Substitutions in a minibinder directed against a putative Se/S carrier protein

The target is the putative Se/S carrier protein-like domain-containing protein from Clostridiaceae, or possibly one domain of it.

Target sequence: MDKYIVITFESVNFAMQTESVLKGKELAHQIIPTPREITLSCGLSVKTAYENIDIIKELIEDKSIRTKKMYVFEGLGSNKTFKEM

Starting minibinder sequence: HRHLKLEMEIRHKEGGEWKTYRFRVEGEAETDEELEKIFEKFFEILEILRDLDMYDAWSEVIEIVKKKLSLEDNIRFLEYYVRKYQ

This is the structural model for those sequences.
Amino acid sequence: MDKYIVITFESVNFAMQTESVLKGKELAHQIIPTPREITLSCGLSVKTAYENIDIIKELIEDKSIRTKKMYVFEGLGSNKTFKEM
Amino acid sequence: HRHLKLEMEIRHKEGGEWKTYRFRVEGEAETDEELEKIFEKFFEILEILRDLDMYDAWSEVIEIVKKKLSLEDNIRFLEYYVRKYQ
């Protein structure tokens, strides 16, 4: 549970489309407020498990979803880090 | 008629003590204007939860709204929220 993906979007529509695609593939996810560490994005993001990273990359590559950026969050509390992918 | 209801209780540790927040919103709307006034009550709760870093509770509020509204109304809800609090 120390590692997860946060996906950001240019608009609410793109976030909702992404959620619909993930629901159709039965991938667990959660709409969250965009973390404060991430700027210049719409205030809605999608959180999902890190083990879904290759599936997410495939969906972006085949244009099934349209995203702004993807981040990997790792660690707990004050040791939490994140990296743009 | 669009009907929205939320009852939620959360506990958050502040200054070494646990504080209980209780939220209750219920409303019914015939017009989009009336619906937007109900949305604003939900936004108030969402901002409190975001400020407390209670992201799971924040997401639960979103899911409650999504289950009660059409896709179109959910997009309107989220777009209005993002526009107001971005």

All structures and binding outcomes described here are computed predictions, and none has been measured.

Introduced into the starting binder, Glu79Val/Val82Tyr gives a predicted affinity that is compromised. Both positions lie in the binder's third helix and remain against target Val12, but Tyr82 meets target Cys42 and Gly43 where valine met Leu44. Binder Arg50 also loses its backbone hydrogen bond to target Arg36, and binder Asp53 its salt bridge to that residue. The larger ring may displace the binder, although the substitutions cannot be judged separately. The starting design remains the running best.

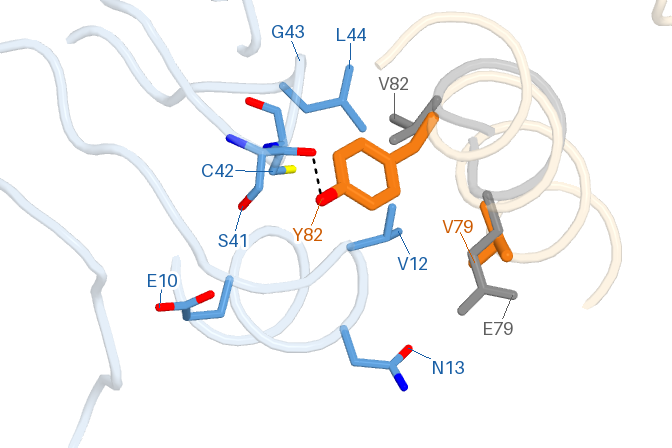
Val82Tyr and Glu79Val near target Val12, Cys42, Gly43 and Leu44, with old side chains in gray, new ones in orange and target residues in blue. Each close-up shows one of several predicted models, with close polar atoms joined by dashes; a bond that most other predictions lack is treated as absent in the text.

For Arg50Trp/Asp56Gln, the prediction is no change from the running best. In the binder's first helix, Trp50 keeps the contact with target Pro33 and the backbone hydrogen bond to Arg36, and now also lies against that arginine. Gln56, in the second helix, hydrogen bonds to target Gln30 as aspartate did. Gains elsewhere, including a hydrogen bond from binder Tyr55 to target Arg36, may offset losses such as the salt bridge from binder Asp51. Neither substitution is retained.

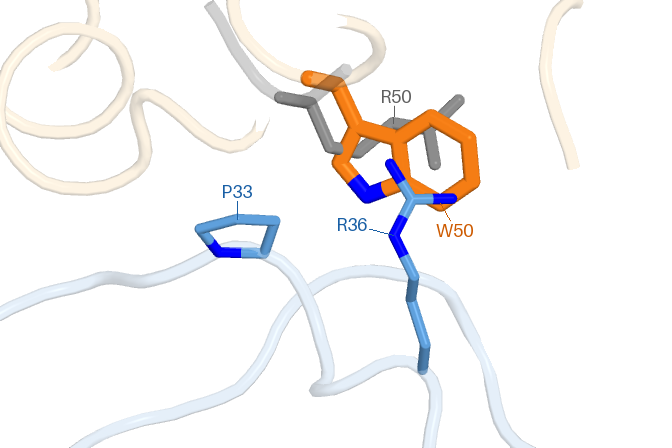
Arg50Trp beside target Pro33 and Arg36.

The Trp58Val/Lys66Asp variant is predicted to bind the target far worse, and no reliable bound arrangement emerges. In the running best, Trp58 of the binder's second helix spans target Ile31, Ile32, Pro33 and Leu44, a nonpolar surface that valine is probably too small to cover. Binder Lys66 forms a salt bridge with target Glu19, which aspartate would tend to repel. Either change could account for the result.

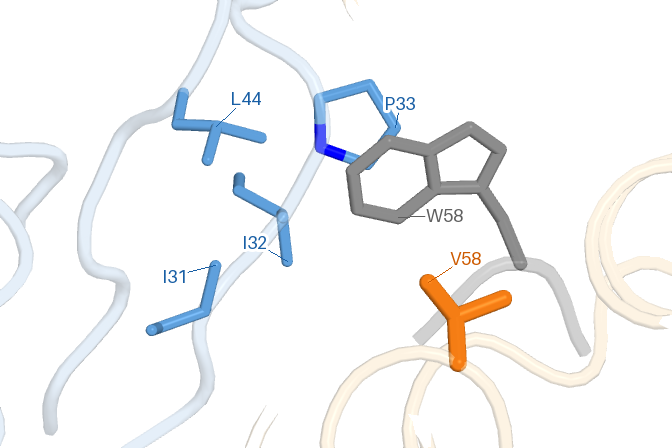
Trp58Val with target Ile31, Ile32, Pro33 and Leu44.

Introducing Asp56Glu/Leu78Ile brings a steep decline in predicted binding, and the binder cannot be placed with confidence. Binder Asp56 originally hydrogen bonds to target Gln30, while Leu78 in the third helix sits among target Val12, Met16 and Leu44. Both substitutions preserve chemical character, which suggests that shape matters: glutamate is longer, and isoleucine branches nearer the backbone and suits a helix less well.

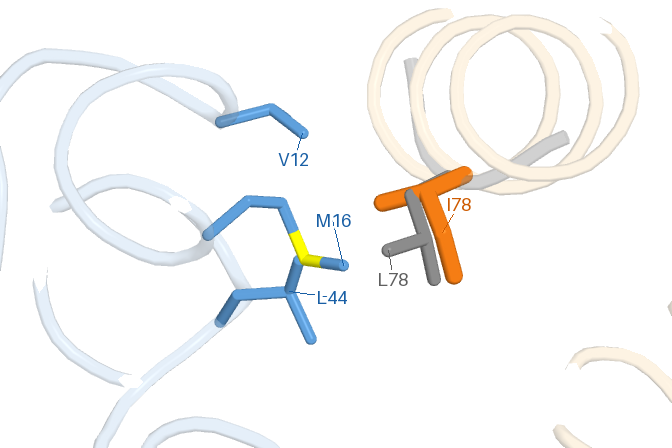
Leu78Ile with target Val12, Met16 and Leu44.

Carrying Leu78Phe/Gln86Leu, the binder is impaired in modelled binding relative to the running best. Phe78 reaches the same target residues as leucine. At the binder's C-terminus, Gln86 only grazes target Ser41 and Cys42, whereas Leu86 rests on Pro33 and Gly43. However, target Arg36 loses its salt bridges with binder Asp51 and Asp53 and its hydrogen bond with the backbone of binder Arg50. The added nonpolar contact apparently does not compensate.

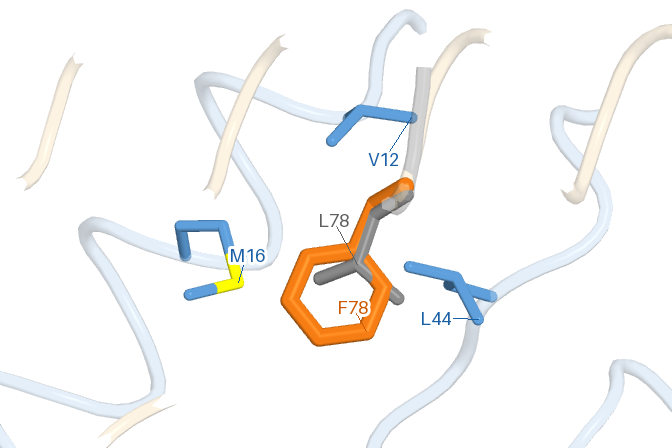
Leu78Phe with target Val12, Met16 and Leu44.

Placed in the binder, Ser59Glu/Gln86Met gives a lower computed affinity. Ser59 of the second helix hydrogen bonds to target Gln30 and to the backbone of target Ile31, while Glu59 merely leans on Gln30. A short hydroxyl side chain plausibly fits this close approach to a target strand better than a long acid. Binder Met86 gains contact with target Pro33, Gly43 and Leu44, but binder Arg50 again loses its backbone hydrogen bond.

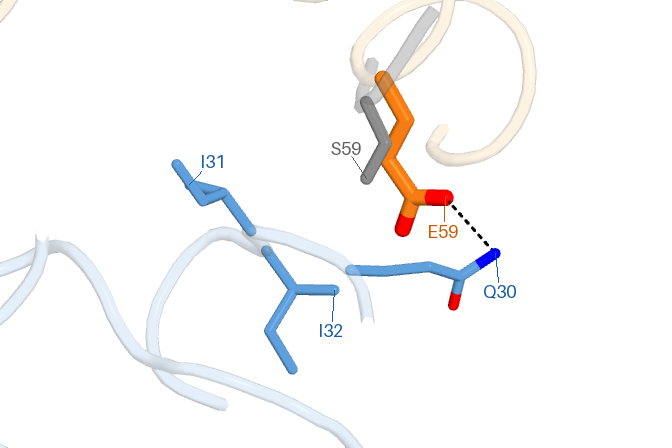
Ser59Glu beside target Gln30, Ile31 and Ile32.

For Tyr55Leu/Leu78Ala, the prediction is a regression from the running best. Leu55 in the binder's second helix preserves tyrosine's contact with target Pro33. Binder Ala78 reaches target Val12 but no longer Met16 or Leu44, and binder Val82 also parts from Leu44. An underfilled hydrophobic patch is a likely cause, although contacts around target Arg36 rearrange as well.

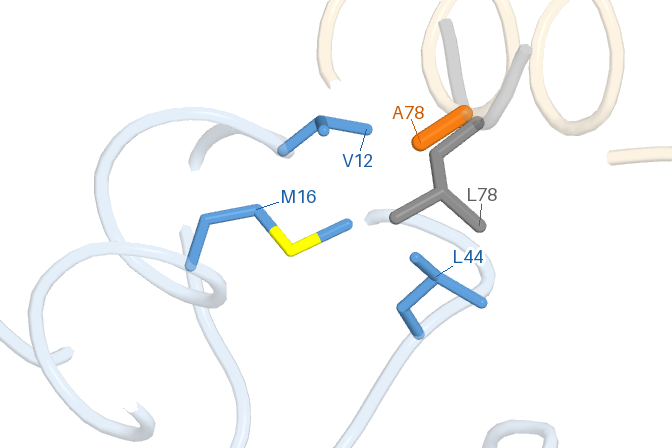
Leu78Ala with target Val12, Met16 and Leu44.

The Arg50Phe/Ser59Met variant is expected to bind the target far worse, and it yields no dependable model of the complex. Phenylalanine replaces the arginine beside target Pro33 and Arg36, while methionine removes the hydroxyl that faces target Gln30 and Ile31. Crowding against that strand is plausible, but this design alone cannot assign the loss.

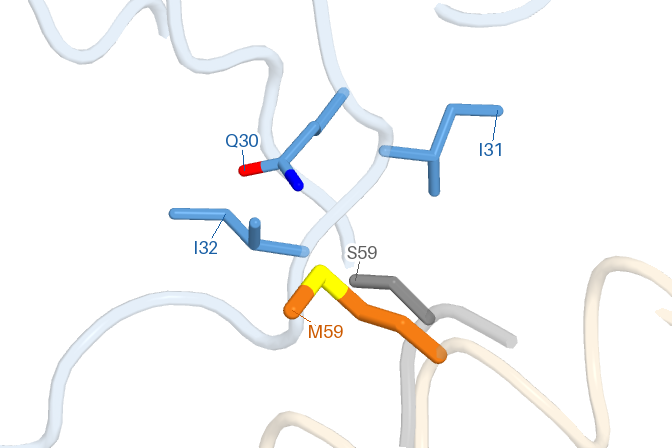
Ser59Met beside target Gln30, Ile31 and Ile32.

Introducing Arg50Phe/Ile75Val produces no appreciable shift in predicted binding, so the starting design stays the running best. Binder Phe50 lies against target Pro33 and Arg36 and keeps the backbone hydrogen bond, much as tryptophan did, though binder Asp51, Asp56 and Ser59 lose polar contacts. Position 75 in the third helix only skims target Val12, Asn13 and Met16 with either side chain. Since Phe50 is tolerated here, Ser59Met becomes the likelier cause of the preceding loss.

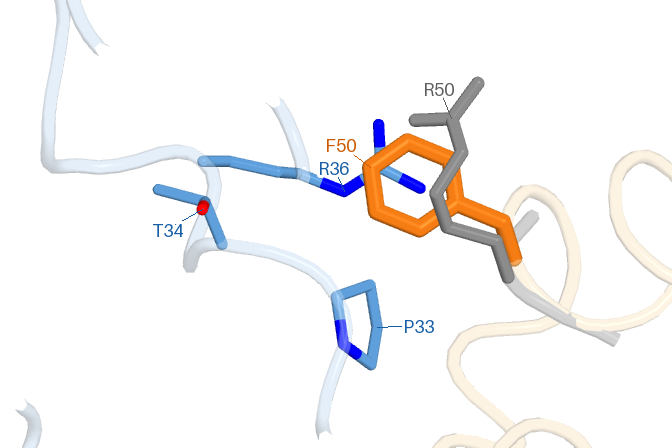
Arg50Phe with target Pro33, Thr34 and Arg36.

Carrying Tyr55Asp/Ile62Val, the binder is improved in predicted binding, and this design becomes the running best. Both positions belong to the second helix. Asp55 touches target Ile32 as well as Pro33, whereas position 62 makes no consistent target contact before or after. Binder Arg50 exchanges its backbone hydrogen bond to target Arg36 for a bond to the backbone of target Thr34, and binder Asp53 loses its salt bridge. A small acid may suit a site bordered by basic residues, but the gain belongs to the pair.

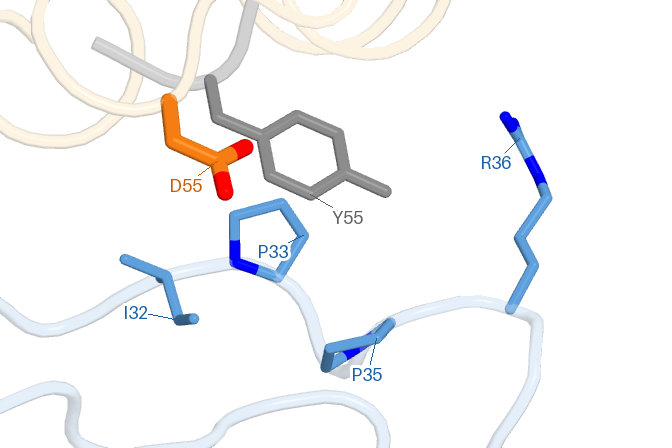
Tyr55Asp with target Ile32, Pro33, Pro35 and Arg36.

Introduced into this new running best, Lys41Glu/Lys67Glu gives a predicted affinity that is conserved. The positions, in the binder's first and second helices, have no persistent contact with the target in either form. This may explain why reversing their charges matters so little, and the pair is not carried forward.

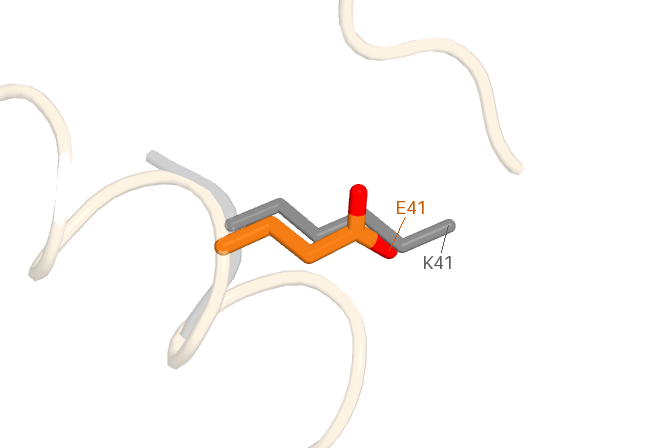
Lys41Glu, with no target residue near enough to be drawn.

For Glu33Lys/Asn74Thr, the computed outcome is an improvement on the running best, and both substitutions are kept. Binder position 33, in the first helix, does not steadily engage the target, and position 74, in the third, only brushes target Met16 with either residue. Binder Arg50 regains its backbone hydrogen bond to target Arg36, while binder Leu78 and Val82 lose contact with target Met16 and Leu44, respectively. These mixed changes do not explain the improvement.

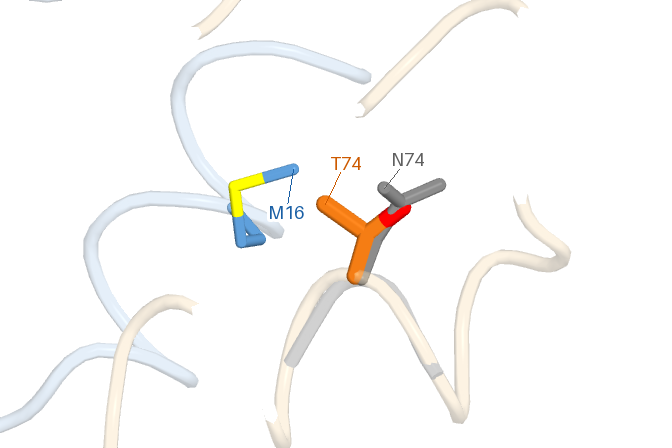
Asn74Thr near target Met16.

The Leu71Lys/Arg83Lys variant is predicted to bind the target about as well as the running best and is not adopted. In the binder's third helix, Lys71 gives up a marginal contact with target Met16, and position 83 remains without a regular partner. Binder Asp55, Leu78 and Val82 settle against target Ile32, Met16 and Leu44, respectively, without evident benefit.

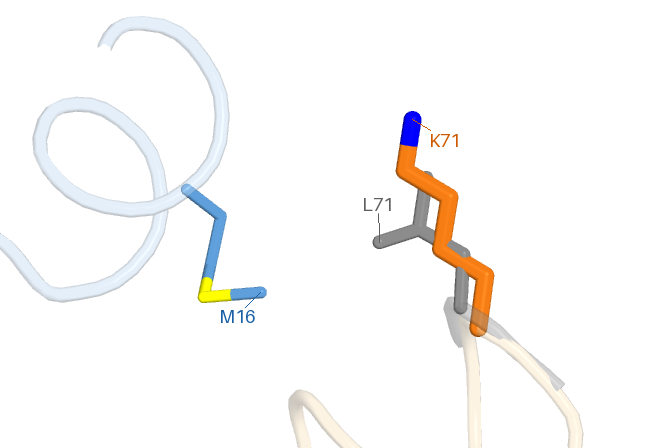
Leu71Lys near target Met16.

Introducing Arg50Glu/Leu78Phe leads to a large decline in modelled binding. Binder Glu50 still touches target Pro33 but loses arginine's packing against Arg36 and its hydrogen bonds with Thr34 and Arg36. Although an acid might seem the natural neighbor for the target's arginine, no salt bridge forms. Binder Phe78 adds target Met16 to its contacts, yet it has now appeared in two designs predicted to be weaker, so both substitutions may contribute.

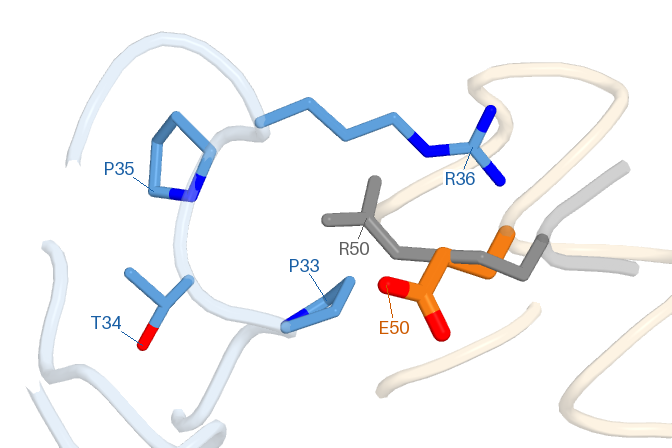
Arg50Glu with target Pro33, Thr34, Pro35 and Arg36.

Carrying Trp58Thr/Ser59Leu, the binder is severely impaired in predicted binding and finds no convincing position on the target. Threonine offers little of the surface that tryptophan lays over target Ile31, Ile32 and Pro33, and a leucine side chain cannot hydrogen bond to the Ile31 backbone as serine can. The outcome agrees with earlier designs altered at either of these adjacent binder positions.

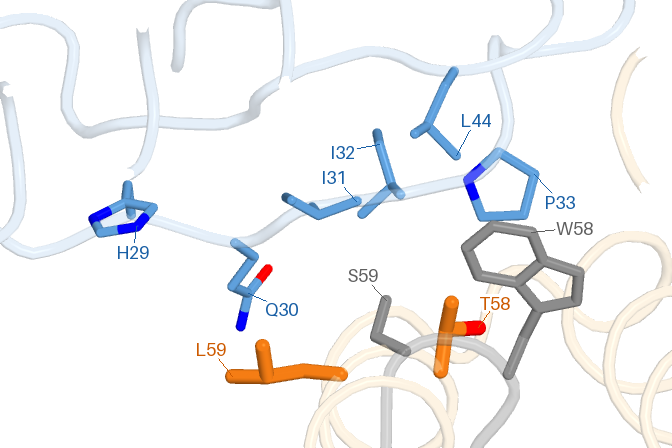
Trp58Thr and Ser59Leu with target Gln30, Ile31, Ile32, Pro33 and Leu44.

Added to the binder, Lys37Glu/Met54Asp gives a predicted affinity that is improved, making this the running best. Neither position 37 in the first helix nor position 54 in the following loop holds a stable target contact, before or after. New salt bridges nevertheless join binder Glu47 to target Arg36 and binder Asp53 to target Lys80. Binder Asp55 shifts from target Pro33 to Ile32, and binder Arg50 loses its backbone hydrogen bond to Arg36. The benefit therefore seems indirect, perhaps arising from a repositioned loop or a more negative surface facing the target's basic residues.

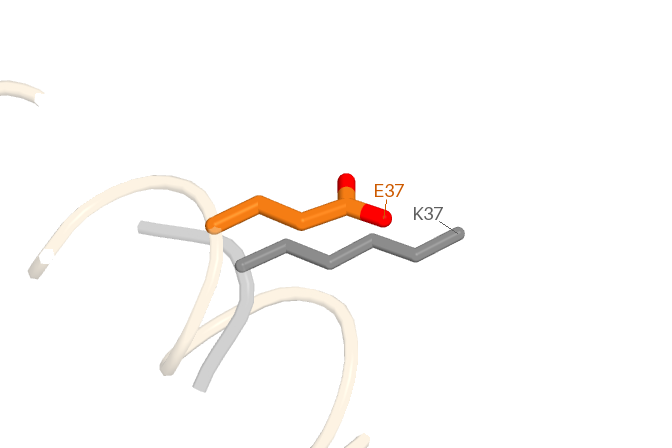
Lys37Glu, with no target residue near enough to be drawn.

For Arg50Asn/Lys66Arg, the prediction is a regression from the running best. Binder Asn50 retains contact with target Pro33 but neither lies along Arg36 nor bonds to the Thr34 backbone, and the salt bridge from binder Glu47 disappears. Binder Arg66 keeps the bridge to target Glu19 while approaching the like charge of target Lys23. Together with the glutamate and aromatic variants, this suggests that binder position 50 needs a side chain large enough to rest against Arg36, though Arg66 may share the cost.

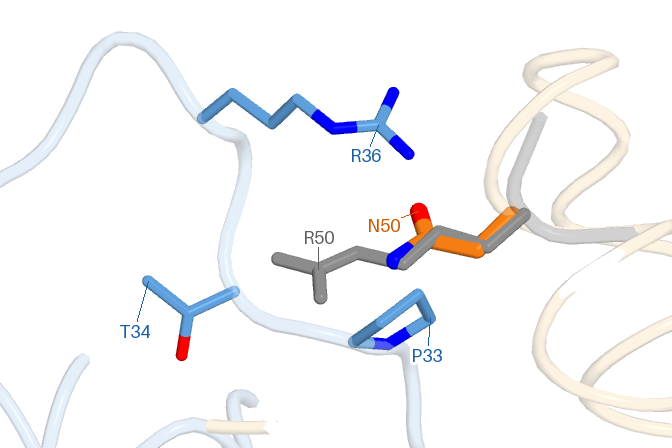
Arg50Asn with target Pro33, Thr34 and Arg36.

The Trp58Gly/Glu79Gln variant is computed to bind the target far worse, with no trustworthy placement of the binder. Glycine removes the entire side chain that covers target Ile31, Ile32, Pro33 and Leu44, and it may also loosen the second helix. Glutamine is close in size to the glutamate that touches target Val12, so Trp58Gly is the more probable cause, although it is not tested alone.

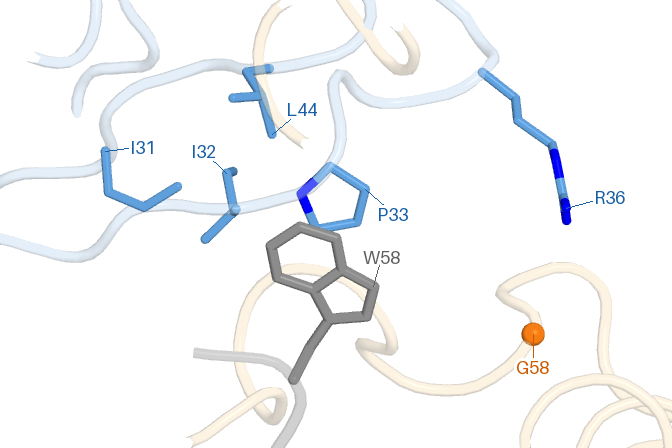
Trp58Gly, laid onto the earlier design's pose, with target Ile31, Ile32, Pro33, Arg36 and Leu44.

Introducing Lys67Glu/Arg83Glu brings essentially no shift in predicted binding, and the running best stands. Neither position, in the binder's second and third helices, has a lasting target contact with either charge. Binder Lys66 gains a contact with target Met16 to no apparent effect. As in earlier designs, positions 67 and 83 seem permissive.

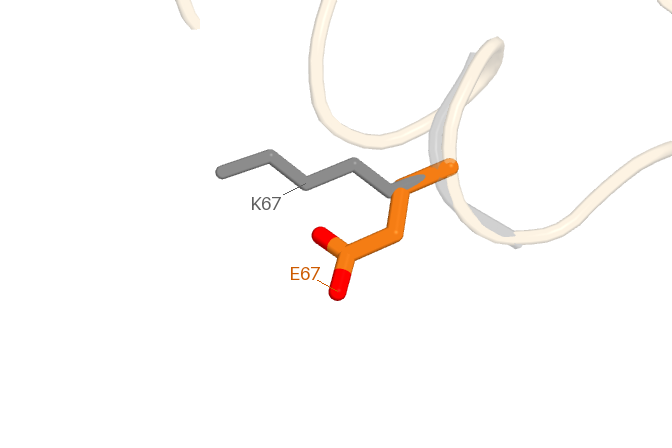
Lys67Glu, with no target residue near enough to be drawn.

The best design overall combines Tyr55Asp/Ile62Val, Glu33Lys/Asn74Thr and Lys37Glu/Met54Asp. It is predicted to bind far better than the starting design, and its interface is modelled with confidence.

Final sequence: HRHLKLEMEIRHKEGGEWKTYRFRVEGEAETDKELEEIFEKFFEILEILRDLDDDDAWSEVVEIVKKKLSLEDTIRFLEYYVRKYQ

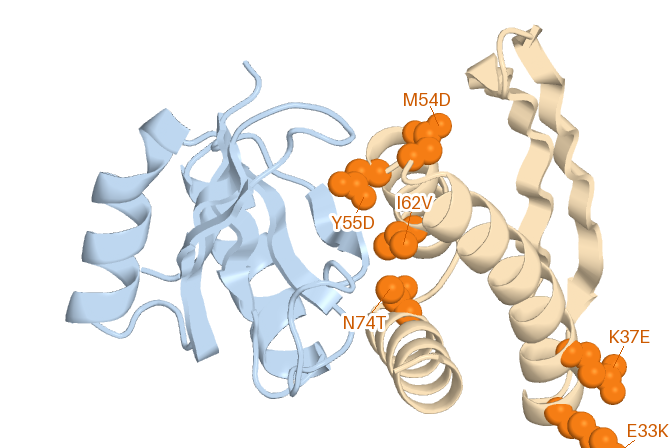
The whole final complex, with the target in pale blue, the binder in pale orange and the side chains that differ from the start as orange spheres.

The predictions favor a binder that keeps a closely fitted hydrophobic center, although paired substitutions make each position's role an inference. Binder Trp58 supplies a broad aromatic surface over target Ile31, Ile32, Pro33 and Leu44. Binder Leu78 and Val82 supply aliphatic side chains of moderate size for target Val12 and Leu44, with Leu78 also reaching Met16. Beside target Gln30, the small serine is preferred at binder position 59. Binder position 50 favors a large side chain against target Pro33 and Arg36, with arginine retained and tryptophan or phenylalanine tolerated in the starting background.

Around this center, the predictions favor complementary polar groups. In the final model, binder Glu47 and Asp51 pair with target Arg36, binder Asp53 with target Lys80, binder Asp55 with target Lys47, and binder Lys66 with target Glu19, while binder Asp56 hydrogen bonds to target Gln30. Every predicted gain comes from substitutions at the edge of the interface or away from it. The changes to avoid in the binder are those found in designs predicted to be weaker: shrinking Trp58, enlarging Ser59 or Val82, reshaping Leu78, placing a shorter polar residue at position 50, and making the terminal Gln86 hydrophobic.